Engineer: The target is an Hcp1 family type VI secretion system effector from Bacteroidota.

Target sequence: MALSSYLVVKGQNQGQFKGGSIQKGREGWIEIIAYNHEIQSPYDSSSGMATGKRQHQPLIVWKEIDQSTISLFQALIDNELLTTVELKNFSQNKLGTVGGAGKEVLSYSITLTNARMVGIKSAMLNNKNPELTRYERTEEISFVYEKIEFHWHLGNKTAEDHW

Starting minibinder: GEEERALVRFLYKAQESLIYFLERIKSEKEKKEAKKEFFDLLKEILDLYEKYFKEGMPKEEFEKEFKKLIERYEKIFKKFSQ

Folding the sequences together gives this model.
């Protein structure tokens, strides 16, 4: 099953960042390759019980270089407030729900409120393997935030937490 | 390819250079000038990337344009190294 994932970034100074998506209905969104995010509860290893407040980590996203690379770099060096950062995952509806069978639907999203860029890393893969050529233009970006929201759209469930 | 790696390395080198100068320039006016020069360069690097790798620019034209951008980078770097 192929998943389509996108990032939509809105900055206080720059407005919505333009990415490279040409997908109908998603034009100008930032296409992403992968993301990673963690929230951890510290715990007492002898008792197995949580001992403190949850600890948030930056949202890490991997994307190919596109028009948004410049906008994200600008946001990093200017410490621009990003009013929202949305990570949107689309999937195909396997169960054939009414009106949605065989089409991509928004299935899972993460929304960061009042985020800031904290990193841009370029990882040039020194690789002569043709299957990995695409990764030569990949960059890793990372965000911290005041609030994070999780939305499971197919089940209409939400959760939120604060940094 | 080697051309893509070279252009991507150049893009990141230009970004690192701007960060380097912004950490050392004290004048706000000069910082603003450095930002303008480097961001204009960065936009042209990405435009060249798109033209060659997505729009089929001929290799000889790419090499000529890439050389022009390298020369421009060197002038900008020298300007703000004073």
């Amino acid at each position: 099953m192929a998943l389509s994932s996108y990032l939509v970034v809105k900055g206080q100074n720059q407005g919505q960042f333009k990415g490279g998506s040409i997908q109908k209905g998603r034009e100008g969104w930032i296409e992403i390759i992968a993301y990673n995010h963690e929230i951890q509860s510290p715990y007492d290893s002898s008792s197995g019980m949580a001992t403190g407040k949850r600890q948030h980590q930056p949202l890490i996203v991997w994307k190919e270089i596109d028009q948004s690379t410049i906008s994200l770099f600008q946001a990093l060096i200017d410490n621009e407030l990003l009013t929202t950062v949305e990570l949107k995952n689309f999937s195909q509806n396997k169960l054939g729900t009414v009106g949605g069978a065989g089409k991509e639907v928004l299935s899972y999203s993460i929304t960061l409120t009042n985020a800031r860029m904290v990193g841009i890393k370029s990882a040039m893969l020194n690789n002569k393997n043709p299957e990995l050529t695409r990764y030569e233009r990949t960059e890793e970006i990372s965000f911290v935030y005041e609030k994070i929201e999780f939305h499971w759209h197919l089940g209409n469930k939400t959760a939120e937490d604060h940094w | 390819g080697e051309e893509e790696r070279a252009l991507v390395r150049f893009l990141y080198k230009a970004q690192e250079s701007l960060i380097y100068f912004l950490e050392r320039i004290k004048s706000e006016k000069e910082k603003k000038e450095a930002k303008k020069e480097f961001f204009d360069l960065l936009k042209e690097i990405l435009d060249l990337y798109e033209k060659y790798f997505k729009e089929g620019m001929p290799k000889e034209e790419f090499e000529k344009e890439f050389k022009k951008l390298i020369e421009r980078y060197e002038k900008i770097f020298k300007k703000f190294s004073q």

Analyst: The structures are computed rather than measured, so every effect on binding is a prediction.

Engineer: Is the binder with Leu11Trp, Tyr12Leu and Phe39Tyr predicted to bind less or more avidly than the starting design?

Analyst: Far less avidly. Originally, Leu11 and Tyr12 in helix 1 cover target Ile65, while Phe39 in helix 2 rests on target Ile70, Phe73 and Gln74. The variant has no reliable placement, so its contacts cannot single out a cause. The start remains the running best.

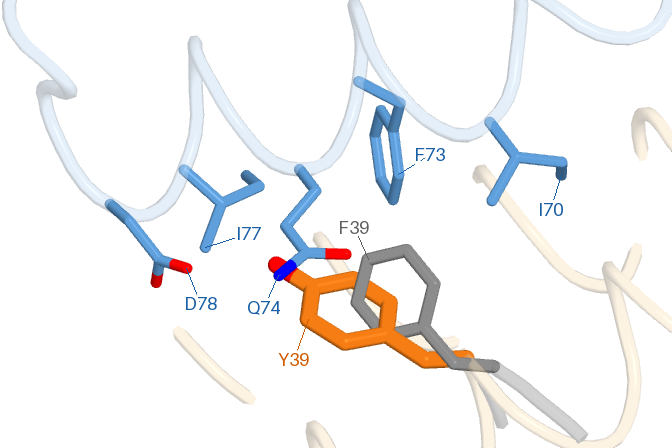
Phe39Tyr beside target Ile70, Phe73 and Gln74, with the old side chain gray, the new orange and target residues blue. Dashes in these pictures mark polar contacts in a single prediction; the text follows the consensus of the predictions, so the two can differ.

Engineer: Is the Glu4Asp, Phe39Gln variant predicted to bind worse than the running best?

Analyst: Yes, worse. In helix 1, Asp4 preserves the salt bridge to target Arg137. Gln39 hydrogen-bonds to target Gln74 but abandons Ile70 and Phe73. New hydrogen bonds, including others from binder Tyr12 and Tyr49, may not repay that lost hydrophobic contact.

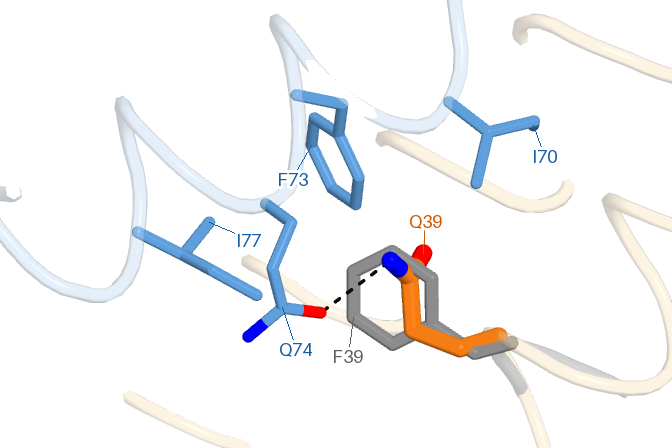
Phe39Gln near target Ile70, Phe73 and Gln74.

Engineer: Are Glu63Lys and Ile76Leu expected to increase affinity?

Analyst: No; essentially no change is expected. Both sit in binder helix 3, without lasting target contact before or after, which probably explains why even a charge reversal matters little. Neither is kept.

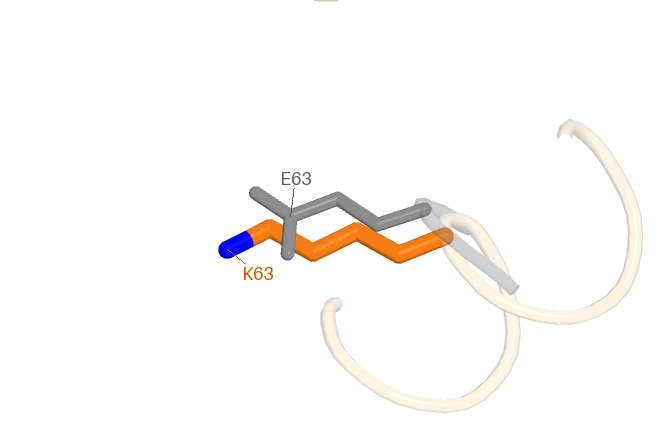
Glu63Lys, with no target residue near enough to draw.

Engineer: Would the Glu30Ile, Lys43Tyr, Leu46Ile variant be preferred over the running best?

Analyst: Yes, it is predicted to bind better and becomes the running best. All lie in helix 2. Lys43 only grazes target Ile70, whereas Tyr43 lies against it and hydrogen-bonds to Gln74. Ile46 retains target Asp66 and Ile70 and adds Gln67. Position 30 stays off the interface, and binder Leu11 loosens from target Ile65. Fuller coverage around Ile70 plausibly helps, though no substitution is isolated.

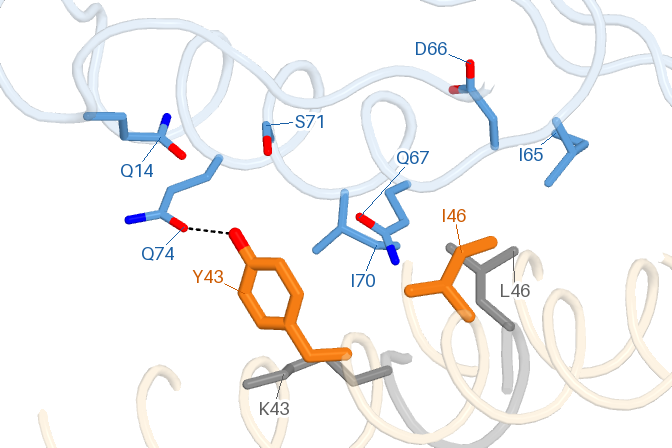
Leu46Ile and Lys43Tyr beside target Asp66, Gln67, Ile70 and Gln74.

Engineer: With Leu22Gln, Phe39Lys and Phe53Tyr, is binding predicted to be less or more avid?

Analyst: Far less avid, with no dependable bound arrangement. In the running best, Leu22 in helix 1 meets target Ile77 and Phe39 covers Ile70, Phe73 and Gln74; Phe53 in helix 2 has no regular target contact. Burying an amide and a charge against that largely hydrophobic surface is probably costly.

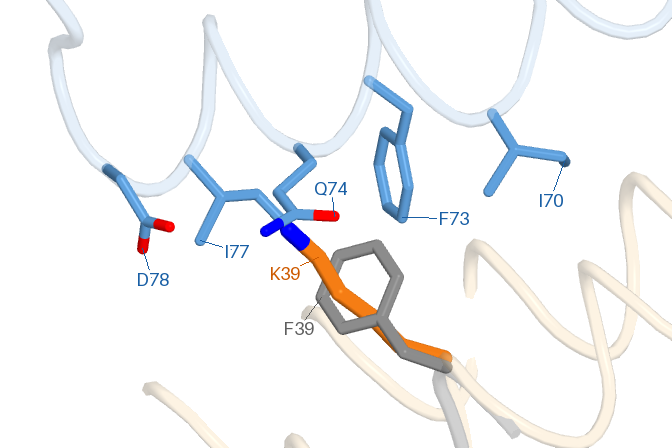
Phe39Lys overlaid on the earlier pose, near target Ile70, Phe73 and Gln74.

Engineer: Is the Leu22Val, Leu42Ile, Tyr43Met variant predicted to bind worse?

Analyst: Yes, far worse. The substitutions alter Leu22 against target Ile77, Leu42 in helix 2 against Ile70 and Phe73, and Tyr43 with its hydrogen bond to Gln74. All the replacements are hydrophobic, so shape or the missing hydroxyl may matter, but the complex is too uncertain to tell.

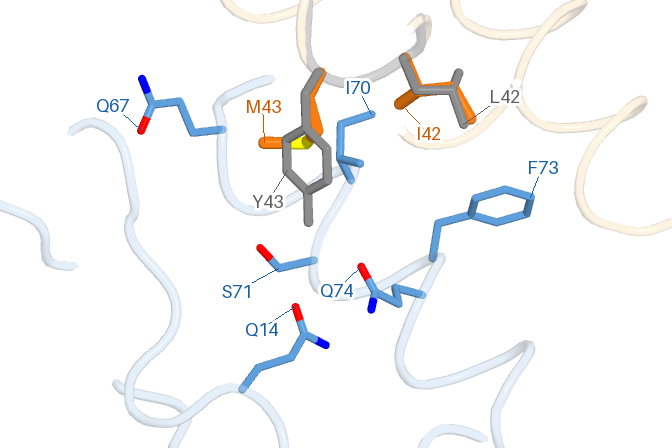
Tyr43Met and Leu42Ile overlaid on the earlier pose, near target Ile70, Phe73 and Gln74.

Engineer: Are Leu11Arg, Leu18Gln and Leu22Ile expected to increase affinity?

Analyst: No; a large decrease is expected, and the binder finds no convincing position. Along helix 1, Leu11 skims target Ile65, Thr69 and Ile70, Leu18 brushes Phe73, and Leu22 meets Ile77. Even lightly touching leucines may be hard to replace with polar groups, perhaps because they also support the binder's fold.

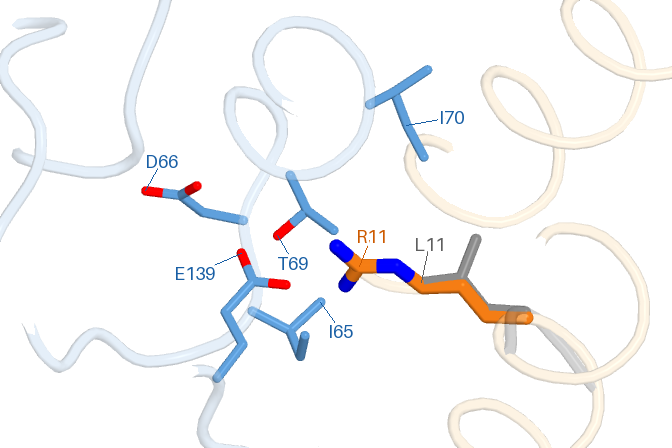
Leu11Arg overlaid on the earlier pose, near target Ile65, Thr69 and Ile70.

Engineer: Would the Tyr43Lys, Ile46Lys variant be preferred?

Analyst: No, the running best is predicted to bind far better, and the variant cannot be placed reliably. Both original residues cover target Ile70. Lys43 is tolerated in the starting design, so suspicion falls more on Lys46, which would bring a charge against that isoleucine, despite having target Asp66 nearby.

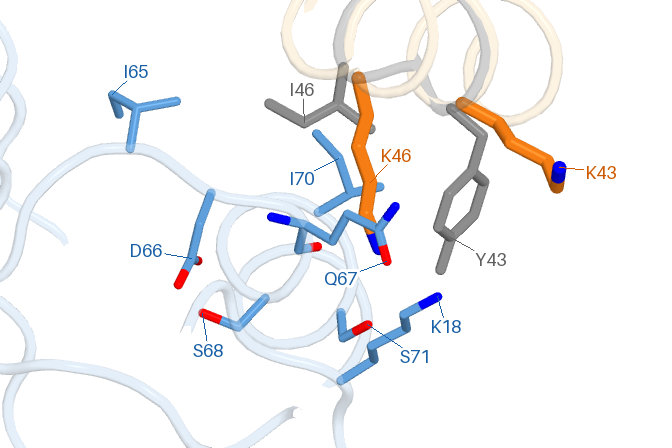
Ile46Lys and Tyr43Lys overlaid on the earlier pose, near target Asp66, Gln67 and Ile70.

Engineer: Do Arg9Trp and Gln15Leu, in helix 1, make predicted binding less or more avid?

Analyst: Less avid. Trp9 touches target Met124 as arginine does, and Leu15 keeps Phe73 while adding Ile77. Their neighbors shift: binder Leu11 and Tyr12 gain Phe73, but Tyr12 leaves Ile65 and Ile19 leaves Phe73. These mixed changes do not clearly explain the decline.

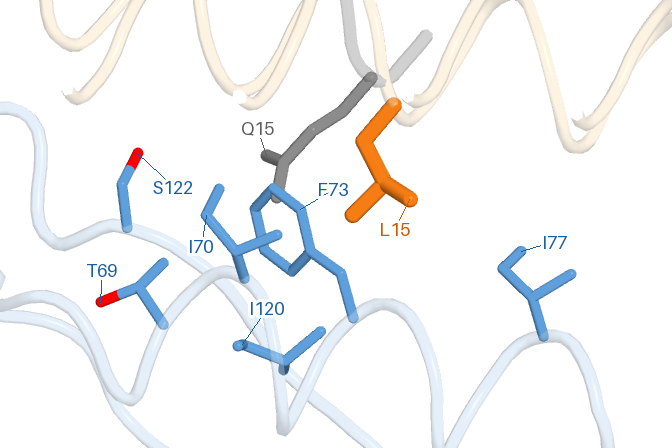
Gln15Leu beside target Phe73 and Ile77.

Engineer: Is the Glu4Asp, Arg9His variant predicted to bind worse?

Analyst: No, it is about equivalent, and the running best stays. Asp4 keeps the salt bridge to target Arg137 with less packing, His9 maintains contact with Met124, and binder Glu50 loses its hydrogen bond to target Gln67. This tolerance of Asp4 suggests that Phe39Gln is the costlier substitution in round two.

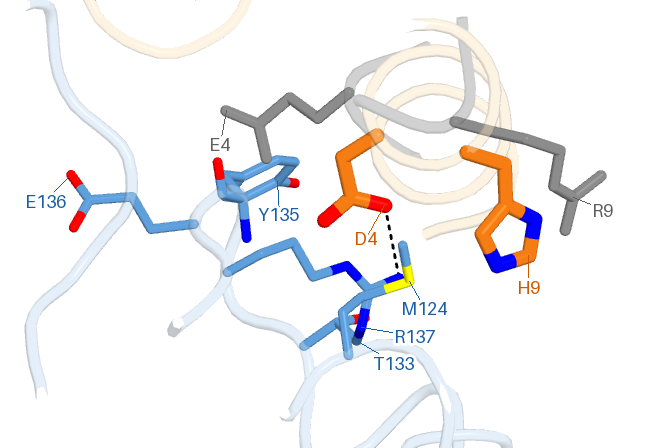
Glu4Asp and Arg9His near target Met124, Glu136 and Arg137.

Engineer: Are Gln15Met and Ile46Val expected to increase affinity?

Analyst: Yes, an increase is expected, and both carry forward. Met15 offers target Phe73 a flexible, nonpolar partner in place of an amide, while the smaller Val46 still reaches Asp66, Gln67 and Ile70. Binder Leu11 regains target Ile65 as Tyr12 releases it, and Gly1 and Glu4 engage Glu136. The helices may seat better, though the credit cannot be divided.

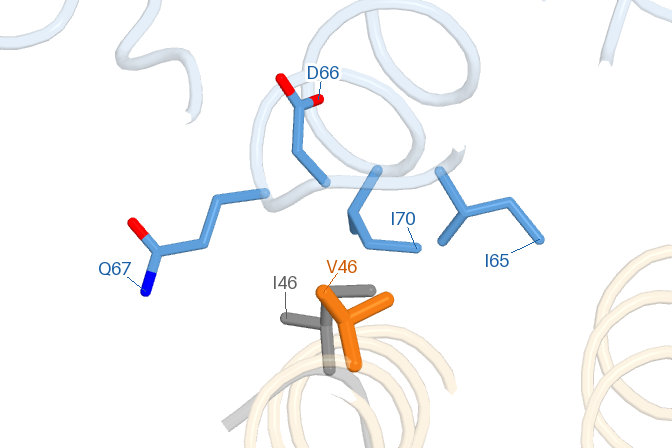
Ile46Val beside target Asp66, Gln67 and Ile70.

Engineer: Would the binder with Glu4Leu, Phe39Leu and Ile70Lys be preferred?

Analyst: Yes, it is predicted to bind better and is the new running best. Leu4 gives up the salt bridge to target Arg137, but rests against Glu136 without glutamate's like-charge repulsion. Leu39 keeps only Gln74 from the ring's broad footprint, while binder Leu18 gains target Phe73 and Ile77, and Leu22 regains Ile77. The smaller side chain may let helix 1 settle closer. The binder's own position 70, in helix 3, stays clear of the target.

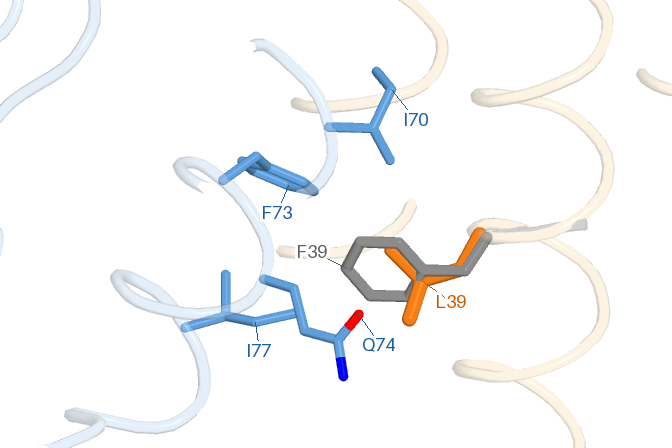
Phe39Leu near target Ile70, Phe73, Gln74 and Ile77.

Engineer: Is the Arg5Trp, Leu22Ala, Tyr43Ile variant predicted to bind less or more avidly?

Analyst: Far less avidly. In helix 1, Trp5 keeps target Met124 but loses the salt bridge to Glu136, and Ala22 falls short of Ile77. Ile43 still touches target Ile70 but cannot form tyrosine's hydrogen bond, which in the running best goes to Ser71. Any of these losses could contribute.

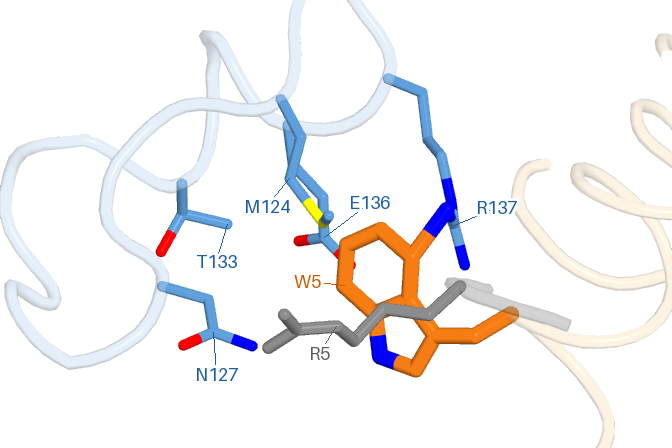
Arg5Trp near target Met124 and Glu136.

Engineer: Is the Leu4Met, Leu39Tyr, Tyr49Phe variant predicted to bind worse?

Analyst: No, it is roughly equivalent and is not kept. Met4 adds target Arg137 and Tyr39 adds Phe73, while Phe49 in helix 2 keeps Arg137 but loses Ile65. Binder Ile19 takes over target Ile77 from Leu18 and Leu22. Gains and losses may cancel. Tyrosine can evidently fit at 39, which makes positions 11 and 12 likelier suspects in round one, although the background differs.

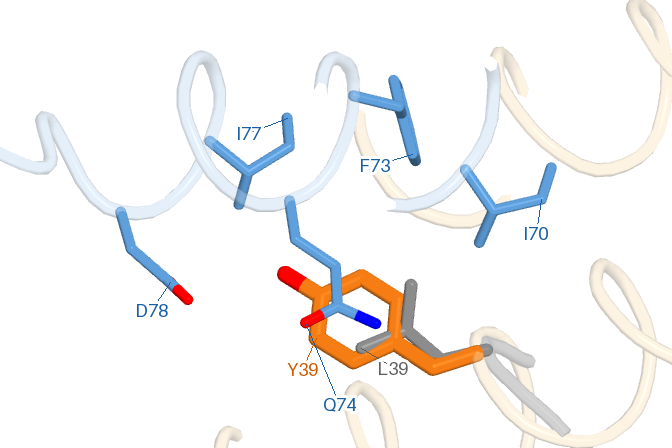
Leu39Tyr beside target Phe73, Gln74 and Ile77.

Engineer: Are Leu18Phe, Ile19Val and Tyr43Trp expected to increase affinity?

Analyst: No; a decrease is expected. Phe18 retains target Phe73 and Ile77, and Val19 retains Phe73. Trp43 touches Gln67 and Ile70 but forfeits the hydrogen bond to Ser71, while binder Val46 loses target Ile65 and Asp66. The larger ring may be nudging helix 2 away.

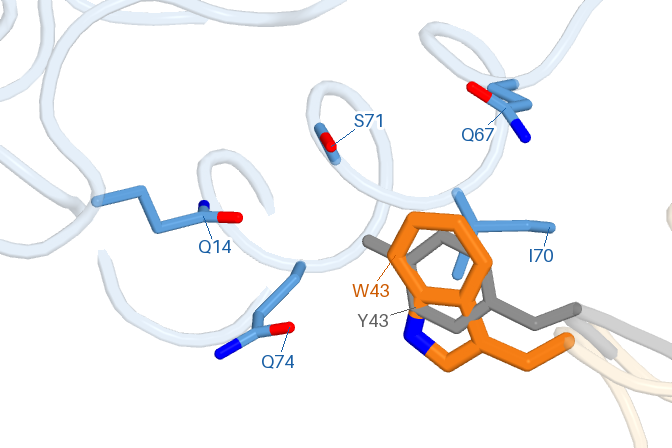
Tyr43Trp near target Gln67, Ile70 and Ser71.

Engineer: Would the Val8Arg, Leu11Ala variant be preferred?

Analyst: No, the running best is predicted to bind better. In helix 1, Arg8 keeps target Ile65 and hydrogen-bonds to Ser122 and the backbone of Ala123, Glu136 and Thr138. However, it loses Met124, Ala11 cannot reach Ile65, and binder Arg5 no longer nestles against Glu136. The hydrogen bonds may not cover the cost of lost packing and of stripping water from arginine.

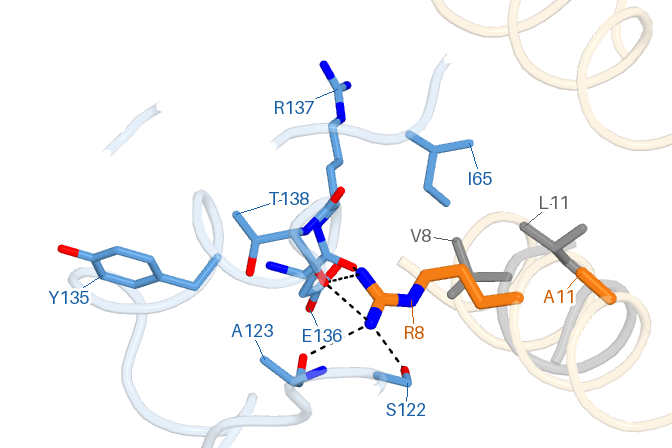
Val8Arg and Leu11Ala near target Ile65, Ser122 and Glu136.

Engineer: With Arg9Ser, Leu39Val and Leu42Val, is predicted binding less or more avid?

Analyst: Less avid. Position 9 only skims target Met124 and Leu125 either way. Val39 adds Phe73, but Val42 loses Ile70, and binder Ile19, Tyr43 and Val46 lose their links to target Phe73, Ser71 and Ile65, respectively. The shorter, branched valines may fit poorly here, and they also favor helices less than leucine does.

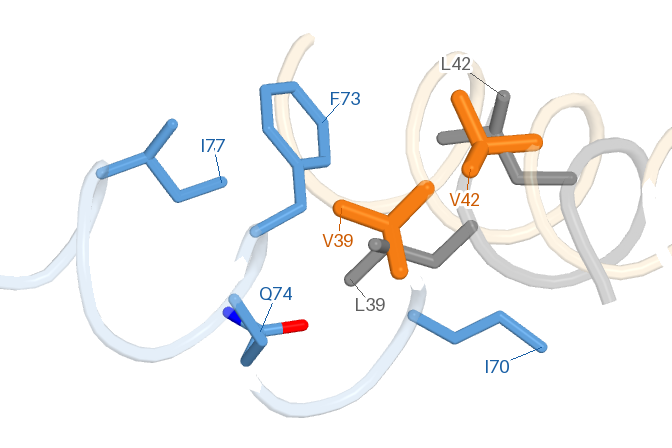
Leu39Val and Leu42Val near target Ile70, Phe73 and Gln74.

Engineer: Which design is best overall?

Analyst: The one from round twelve, with a confidently modeled interface and far better predicted binding than the start. It carries Glu4Leu, Gln15Met, Glu30Ile, Phe39Leu, Lys43Tyr, Leu46Val and Ile70Lys.

Final sequence: GEELRALVRFLYKAMESLIYFLERIKSEKIKKEAKKEFLDLLYEIVDLYEKYFKEGMPKEEFEKEFKKLKERYEKIFKKFSQ

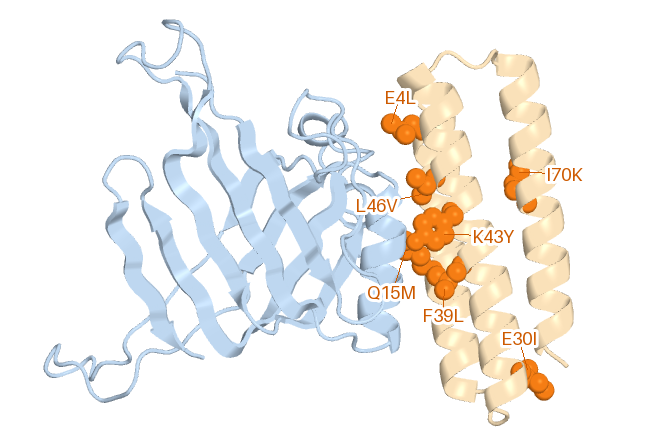
The final complex, with the target pale blue, the binder pale orange and side chains that differ from the start as orange spheres.

Engineer: What does this target want from a binder?

Analyst: The predictions favor closely fitting nonpolar side chains over target Ile65, Ile70, Phe73 and Ile77. Helix 1 supplies Val8 and Leu11 for Ile65, and Met15, Leu18, Ile19 and Leu22 for Phe73 and Ile77. Helix 2 supplies Leu42 and a compact Val46 for Ile70, with leucine, or possibly tyrosine, at 39 beside Gln74.

Around that patch, they favor binder Tyr43, which combines packing with a hydrogen bond, and a nonpolar residue at 4 beside target Glu136. The best design also retains salt bridges from binder Arg5 to target Glu136 and Lys35 to Asp78, and a hydrogen bond from Tyr12 to Glu139.

They disfavor designs with charges or amides at binder positions 8, 11, 18, 22, 39 or 46, smaller side chains at 11, 22 or 42, or tryptophan at 43. Because substitutions come in groups, these preferences are inferences, but extra hydrogen bonds do not appear to make up for lost hydrophobic fit.